The target is a bacterial DUF86 domain-containing protein, or possibly one domain of it. Its binding site is largely helical and brings together both ends of the chain and a small patch from the middle.

Target sequence: MRDYKLYLSDILESAKKILDYTKNITYDEFMLDSKTIDAVVRNLEIIGEAANKIPEKITALYPEIPWRSMIGMRNLLVHEYFGVSIKIIWETIKRDIPDLIKKIENINL

Starting antibody Fv: VH: QVQLVQSGGGLVKPGGSLRLSCAASGFTISKNIMSWIRQAPGKGLEWVSDIDPDGSDTEYADFVKGRLTISRDNVKNSMYLHMNSLRVEDTAVYYCARVGISSSVWGQGTLVTVSA VL: EIVMTQSPGTLSLSPGETATLSCRASQMIRPYLLAWYQQRRGQAPRLLIYGASDRATDTPDRFRGSGSGTDFILTISRLEPEDFAVYYCQYNGSSPITFGQGTKLEIK

Folding the sequences together gives this model.
Amino acid sequence: MRDYKLYLSDILESAKKILDYTKNITYDEFMLDSKTIDAVVRNLEIIGEAANKIPEKITALYPEIPWRSMIGMRNLLVHEYFGVSIKIIWETIKRDIPDLIKKIENINL
Amino acid sequence: QVQLVQSGGGLVKPGGSLRLSCAASGFTISKNIMSWIRQAPGKGLEWVSDIDPDGSDTEYADFVKGRLTISRDNVKNSMYLHMNSLRVEDTAVYYCARVGISSSVWGQGTLVTVSA
Amino acid sequence: EIVMTQSPGTLSLSPGETATLSCRASQMIRPYLLAWYQQRRGQAPRLLIYGASDRATDTPDRFRGSGSGTDFILTISRLEPEDFAVYYCQYNGSSPITFGQGTKLEIK
């Protein structure tokens, strides 16, 4: 059974939601928007959870995709009840999420 | 240009056998699940079989169980459908495809006709 | 097994009109694995929409997908002659992968 297609689609869907939620806003606006921050954090958690469920035989085919970074971000968000820097979240949105979407869409499973 | 080119169809009697071939160009199939999908004349699309990237996991629709075998040769960049014990209801155009999440590539279709 | 049911079976319209095609899943599905395909006469199917609402490469913006849960809609605005074809919804989140039975969009 190829359930990992579900997890790849979860990553892609959540990544696109993050971009949609933060479209056309600045860092200063983001910092003040607790509802949007919460939505982004939840979707970053979903991304990491889904990445963690993809079998190694699949992730090994795509070493250019940052599987461990996605899992690591989720672990940080879940376990750091004071510690998540809004700046780190913003940098992830602006640098890493667009690149991730491109890479996942190129998988074509 | 990205394409799948099919061959191997034709007319066969019930109980007969055929091998369908599907060759990729413009991309390598080695990272992809590959699929066979068929369409009986005037009817809709119907999934037949999938094979995972290294060939270790194959799946088949119930209506073909034990009669069809999917295989791949990643070195030749090709996939095959071995068809045995064919029935009149297997008459269809057979498509090979890469059916991805956000994109798909389909062959031109190969007609298989099973008639007495 | 998840069954995808399309309606109507045939839809007769003129160029310039708006087509609304429906696809219903037998149970709740993940919308991001819901796709729409176009098949013109004598051709292989072509992916139009993935993720219920995302346009595939080269899909004109007059094609819009929407829906969630069990009910999904393909809307085709400002119909062009090349849009008169058969449309299938497809769900890729189960085994087997399932197609709807199709909606034929024909010129009035």
């Amino acid at each position: 059974m190829r359930d990992y297609k579900l997890y790849l689609s979860d990553i892609l869907e959540s990544a696109k939601k993050i971009l949609d939620y933060t479209k056309n806003i600045t860092y200063d606006e983001f910092m003040l928007d607790s509802k949007t921050i919460d939505a982004v954090v939840r979707n970053l958690e979903i991304i990491g959870e889904a990445a963690n469920k993809i079998p190694e035989k699949i992730t090994a085919l795509y070493p250019e995709i940052p599987w461990r970074s996605m899992i690591g971000m989720r672990n940080l968000l879940v376990h750091e009840y004071f510690g998540v820097s809004i700046k780190i979240i913003w940098e992830t949105i602006k640098r890493d999420i667009p690149d991730l979407i491109k890479k996942i869409e190129n998988i074509n499973l | 240009q990205v394409q799948l080119v099919q061959s191997g169809g034709g007319l066969v009697k019930p109980g007969g056998s055929l091998r369908l071939s599907c060759a990729a160009s413009g991309f390598t199939i080695s990272k992809n699940i590959m699929s066979w999908i068929r369409q009986a004349p005037g009817k809709g699309l119907e999934w037949v079989s999938d094979i995972d990237p290294d060939g270790s996991d194959t799946e088949y629709a119930d209506f073909v169980k034990g009669r069809l075998t999917i295989s791949r040769d990643n070195v030749k960049n090709s996939m095959y459908l071995h068809m045995n014990s064919l029935r009149v209801e297997d008459t269809a155009v057979y498509y090979c495809a890469r059916v991805g999440i956000s994109s798909s590539v389909w062959g031109q279709g190969t007609l298989v006709t099973v008639s007495a | 097994e998840i069954v995808m049911t399309q309606s109507p079976g045939t839809l007769s319209l003129s160029p310039g009109e708006t087509a609304t095609l429906s696809c219903r899943a037998s149970q709740m599905i993940r919308p991001y694995l819901l796709a729409w395909y176009q098949q013109r006469r004598g051709q292989a199917p072509r992916l139009l929409i993935y993720g219920a609402s995302d346009r595939a490469t080269d899909t004109p913006d007059r094609f819009r997908g929407s829906g969630s849960g069990t009910d999904f809609i393909l809307t085709i605005s400002r119909l062009e002659p090349e849009d008169f074809a058969v449309y299938y919804c497809q769900y890729n989140g189960s085994s087997p992968i399932t197609f709807g039975q199709g909606t034929k969009l024909e010129i009035k």

Residues are numbered sequentially along each chain. All structures and effects on binding are a prediction model's best guesses, not measurements.

At the start, the heavy chain meets target R2, the middle patch around target K57 and L61, and the target's tail, E105 to L109. The light chain lies along the target's first helix, from K5 to K16.

Round 1 tries heavy-chain I51L + light-chain Y91M, which underperforms the start in silico and is dropped. Heavy-chain position 51 only grazes target R2 either way, and light-chain position 91 gives up a faint touch on target L6. Heavy-chain K31 also loses its hold on target L61 and Y62, so the cost may be indirect.

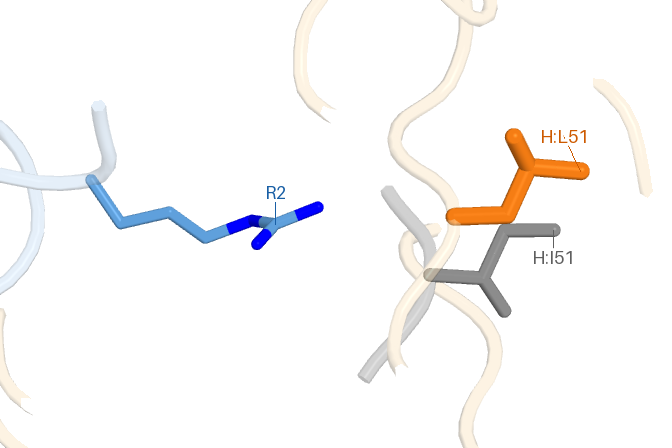
Heavy-chain I51L near target R2, with the old side chain in gray, the new one in orange and the target in blue. Only one of the repeated predictions is pictured each time, with dashes for its possible hydrogen bonds; a bond that most other predictions lack is treated as absent in the text.

In round 2, heavy-chain D50Q scores about level with the start and is not kept. Both aspartate and neutral glutamine merely brush target R2, which may be why removing the charge matters little here.

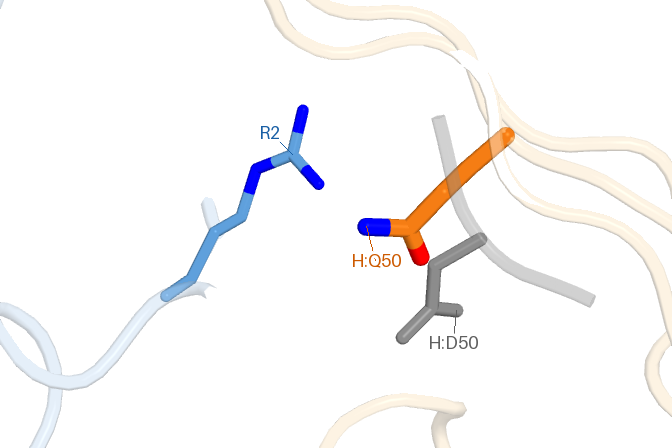
Heavy-chain D50Q beside target R2.

Round 3 makes light-chain R30Y, and predicted affinity decreases relative to the start. The arginine forms a salt bridge with target D10, whereas tyrosine rests against target L6. An uncharged ring cannot offer the same electrostatic pairing, and its packing apparently fails to compensate. The arginine stays.

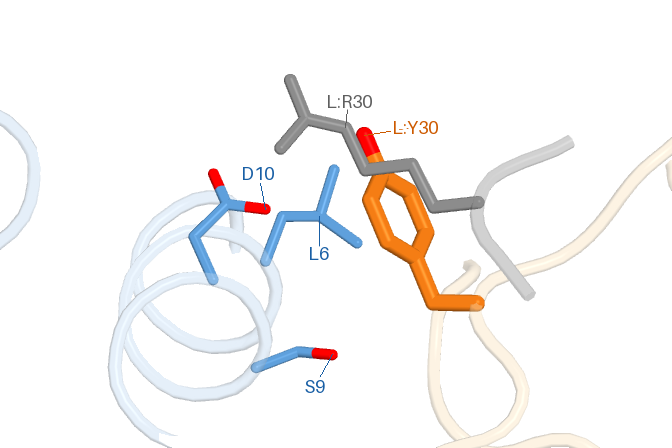
Light-chain R30Y with target L6, S9 and D10.

Heavy-chain I33V + G100S, in round 4, leaves predicted affinity about unchanged. The smaller valine still meets target R2 and L109 but no longer Y4 or K5, while serine adds a side chain against target N108. Losses and gains may cancel, and the start remains the best design so far.

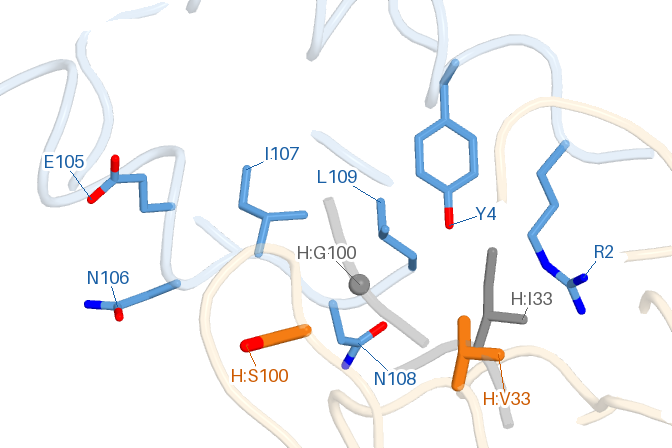
Heavy-chain I33V + G100S with target R2, Y4 and E105 through L109.

Round 5 tests heavy-chain D57L, which performs much like the start in silico and is set aside. The aspartate hydrogen-bonds to target R2 through its backbone, while leucine lies against R2 instead. Arginine has a hydrocarbon stem as well as a charged tip, so this may be an even exchange.

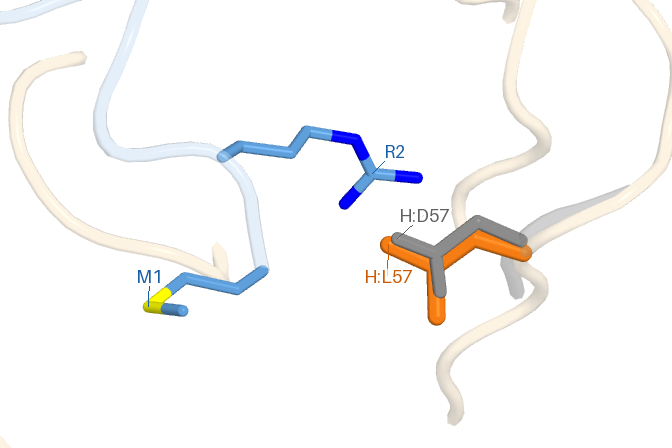
Heavy-chain D57L next to target M1 and R2.

With light-chain N92Q + G93V in round 6, the design is about as likely to bind as the start, by the model. The longer glutamine preserves the hydrogen bond to target K5 and adds packing there, while valine, like glycine, hardly reaches target L6. Swapping one amide for another seems to conserve the interaction. Neither substitution is retained.

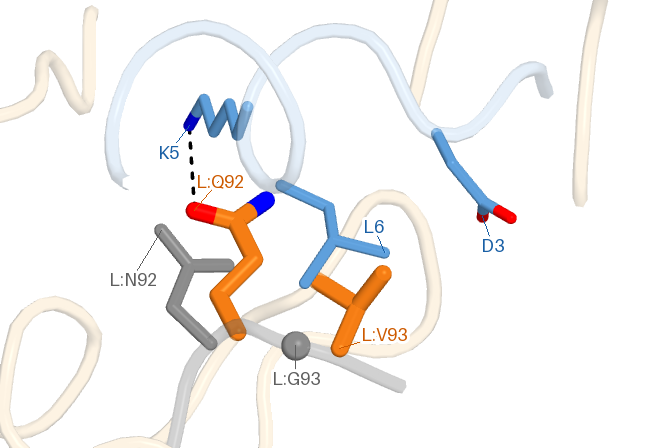
Light-chain N92Q + G93V with target D3, K5 and L6.

Round 7 introduces heavy-chain D54E + light-chain Y32M, and the pair outperforms the start in silico. Methionine covers target S9, L12 and E13, as tyrosine does, and its flexible side chain may fit the helix more comfortably. Glutamate, like aspartate, only skims target K57. Elsewhere, heavy-chain I101 gains contact with target I104. Neither substitution can be credited alone, and both enter the best design so far.

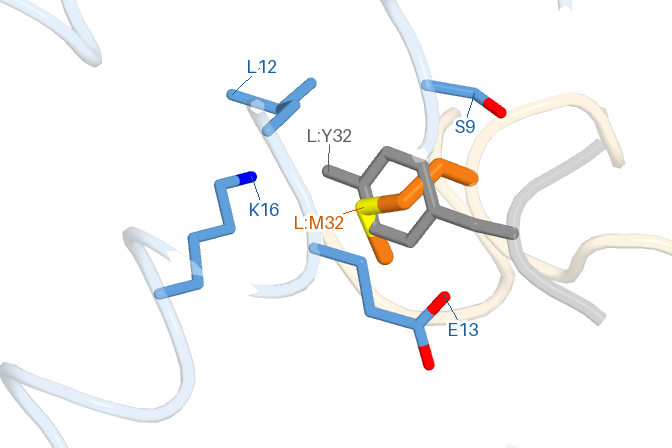
Light-chain Y32M against target S9, L12, E13 and K16.

In round 8, heavy-chain V99F scores above the round 7 design and is carried forward. In this CDR-H3 position, valine scarcely meets target L109, but with phenylalanine the two backbones form a hydrogen bond. The ring takes no part in that bond, so it may help by settling the loop against the target's tail.

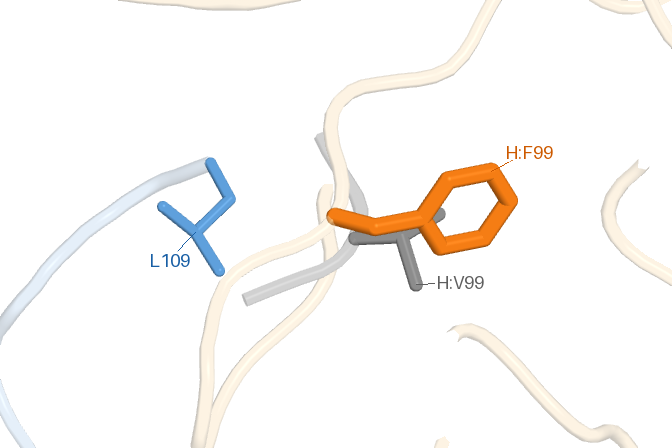
Heavy-chain V99F beside target L109.

Round 9 tries heavy-chain F99K + light-chain M32Y, and predicted affinity decreases sharply from the best design so far. Lysine keeps the backbone bond to target L109, so that bond alone does not secure the earlier gain. The restored tyrosine hydrogen-bonds to target K16 but loses contact with target S9. Replacing a ring with a charge may unsettle CDR-H3, tyrosine may fit the helix less well, or both. The pair is discarded.

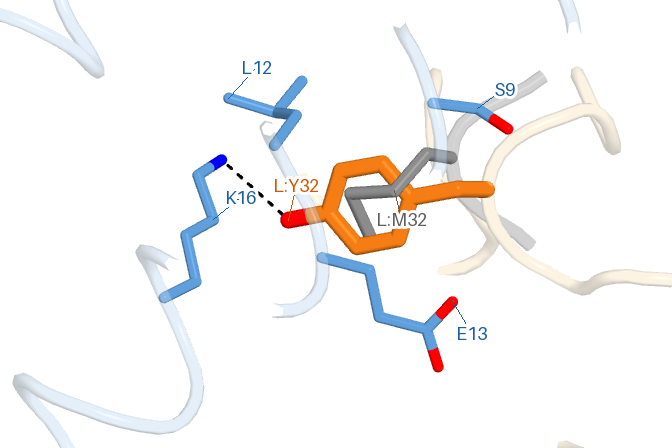
Light-chain M32Y against target S9, L12, E13 and K16.

Round 10 brings heavy-chain I33L + light-chain P31K, which is expected to enhance affinity over the round 8 design. Leucine stays against target R2 and lets go of L109, while lysine, like proline, has only a glancing contact with target E13. These contacts do not explain the gain, though longer-range attraction to E13 or a freer loop backbone could contribute. Both substitutions join the best design so far.

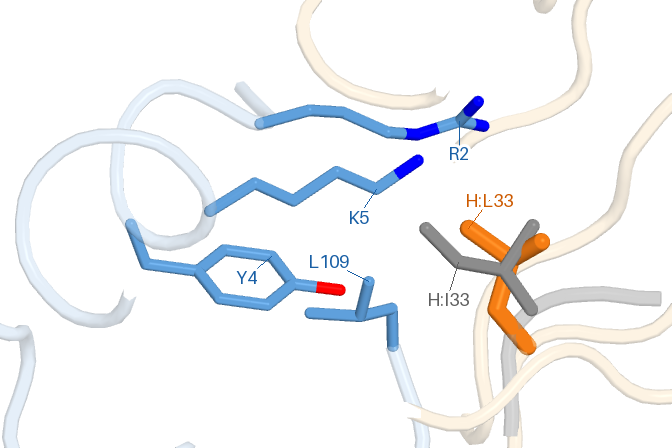
Heavy-chain I33L among target R2, Y4, K5 and L109.

Light-chain Y50F, in round 11, roughly ties with the round 10 design in silico and is not adopted. Without its hydroxyl, this framework residue loses a hydrogen bond to target E105, but the ring still presses against that glutamate. The hydroxyl appears dispensable, although a new backbone bond from heavy-chain S102 to target E105 may offset its loss.

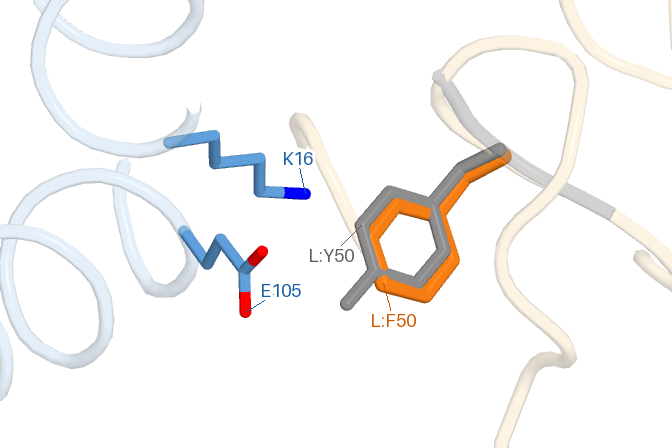
Light-chain Y50F with target K16 and E105.

Round 12 combines heavy-chain G100Q + light-chain R30Y, which scores far below the best design so far and is dropped. Where glycine makes little contact, glutamine hydrogen-bonds to target N106 and N108. However, heavy-chain R98 loses target N108, and heavy-chain I101 loses its backbone bond to target I107, suggesting that the added bulk displaces its neighbors. Tyrosine again forfeits the salt bridge to target D10, so both substitutions may share the cost.

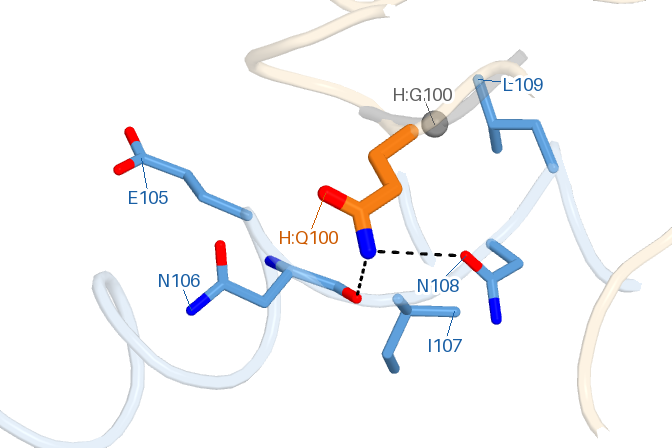
Heavy-chain G100Q alongside target E105 through L109.

In round 13, heavy-chain I101V + light-chain R30V is much less likely to bind than the best design so far, by the model. The shorter heavy-chain residue keeps its backbone bond but trades packing with target I104 for I107. The light-chain valine still touches target L6 but cannot pair with D10. That missing salt bridge is a plausible cause, given round 3, though the heavy-chain change may add to it. Neither is kept.

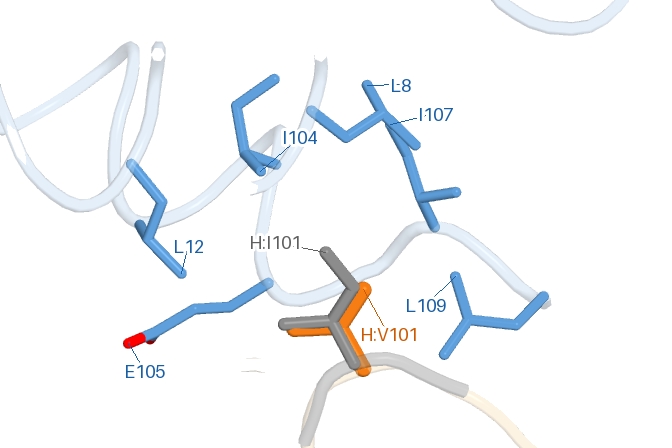
Heavy-chain I101V among target L8, L12, I104, E105, I107 and L109.

Round 14 makes heavy-chain L33R, and predicted affinity holds about steady against the best design so far. Arginine keeps leucine's contact with target R2 and also reaches L109, but brings two positive charges close together. Extra packing may balance the repulsion. Leucine stays.

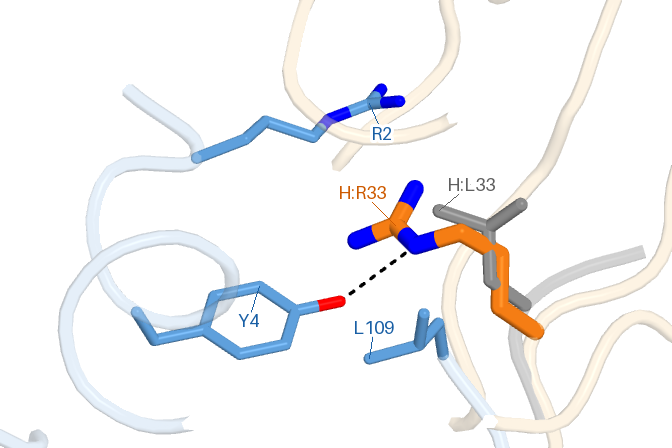
Heavy-chain L33R with target R2, Y4 and L109.

Light-chain Y50R, in round 15, is expected to reduce affinity relative to the best design so far and is rejected. Tyrosine packs and hydrogen-bonds with target E105, whereas arginine finds no stable partner despite its complementary charge. Heavy-chain F99 and I101 also lose their contacts with target L109. Together with round 11, this suggests that the position suits an aromatic ring.

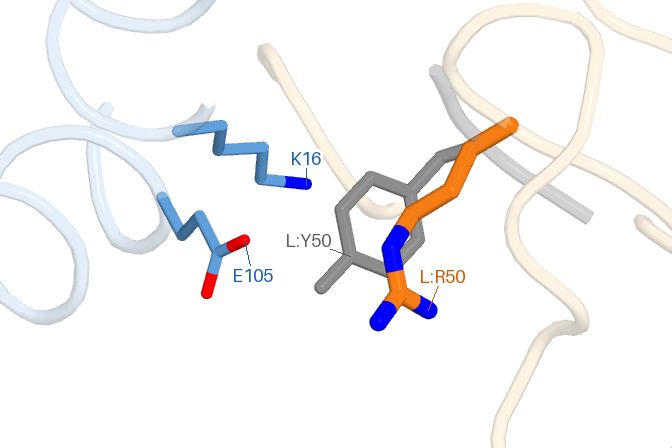
Light-chain Y50R with target K16 and E105.

The overall best is the round 10 design, carrying heavy-chain I33L + D54E + V99F and light-chain P31K + Y32M. It far outperforms the start in silico, and its interface is predicted with confidence.

Final sequence: VH: QVQLVQSGGGLVKPGGSLRLSCAASGFTISKNLMSWIRQAPGKGLEWVSDIDPEGSDTEYADFVKGRLTISRDNVKNSMYLHMNSLRVEDTAVYYCARFGISSSVWGQGTLVTVSA VL: EIVMTQSPGTLSLSPGETATLSCRASQMIRKMLLAWYQQRRGQAPRLLIYGASDRATDTPDRFRGSGSGTDFILTISRLEPEDFAVYYCQYNGSSPITFGQGTKLEIK

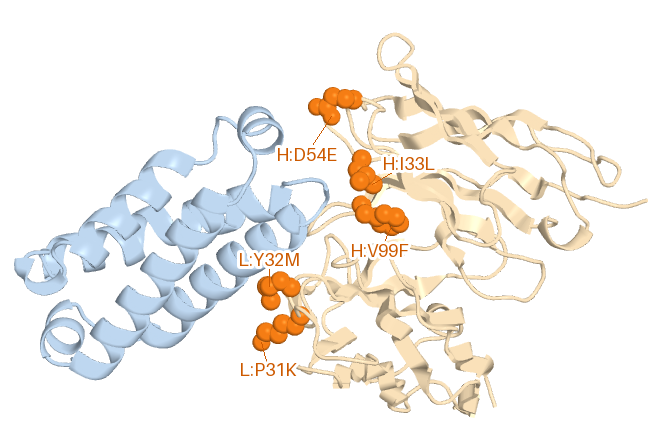
The final complex, with the target in pale blue, the binder in pale orange and side chains that differ from the start as orange spheres.

Along the target's first helix, the predictions favor light-chain R30 paired with target D10, as every variant that removes it scores lower. They also favor flexible, nonpolar light-chain M32 beside light-chain K31, though neither is tested alone. Light-chain L33 lies against the same helix, light-chain D54 pairs with target K16, and an amide at light-chain position 92 hydrogen-bonds to target K5.

At the target's tail, the predictions favor an aromatic ring at light-chain position 50 and a closely fitted CDR-H3. Heavy-chain R98 holds target N108, heavy-chain F99 and I101 combine hydrophobic side chains with backbone hydrogen bonds, and heavy-chain position 100 is probably best left small. Around target R2, acidic heavy-chain D50, D57 and E59 supply salt bridges and heavy-chain L33 supplies packing, but this region appears more tolerant of change.

By the model, the changes to avoid are removing the light-chain R30 charge and replacing the light-chain Y50 ring with arginine. Heavy-chain F99K, G100Q and I101V, light-chain M32Y, and heavy-chain I51L + light-chain Y91M also warrant caution, although the evidence against them comes only from paired substitutions.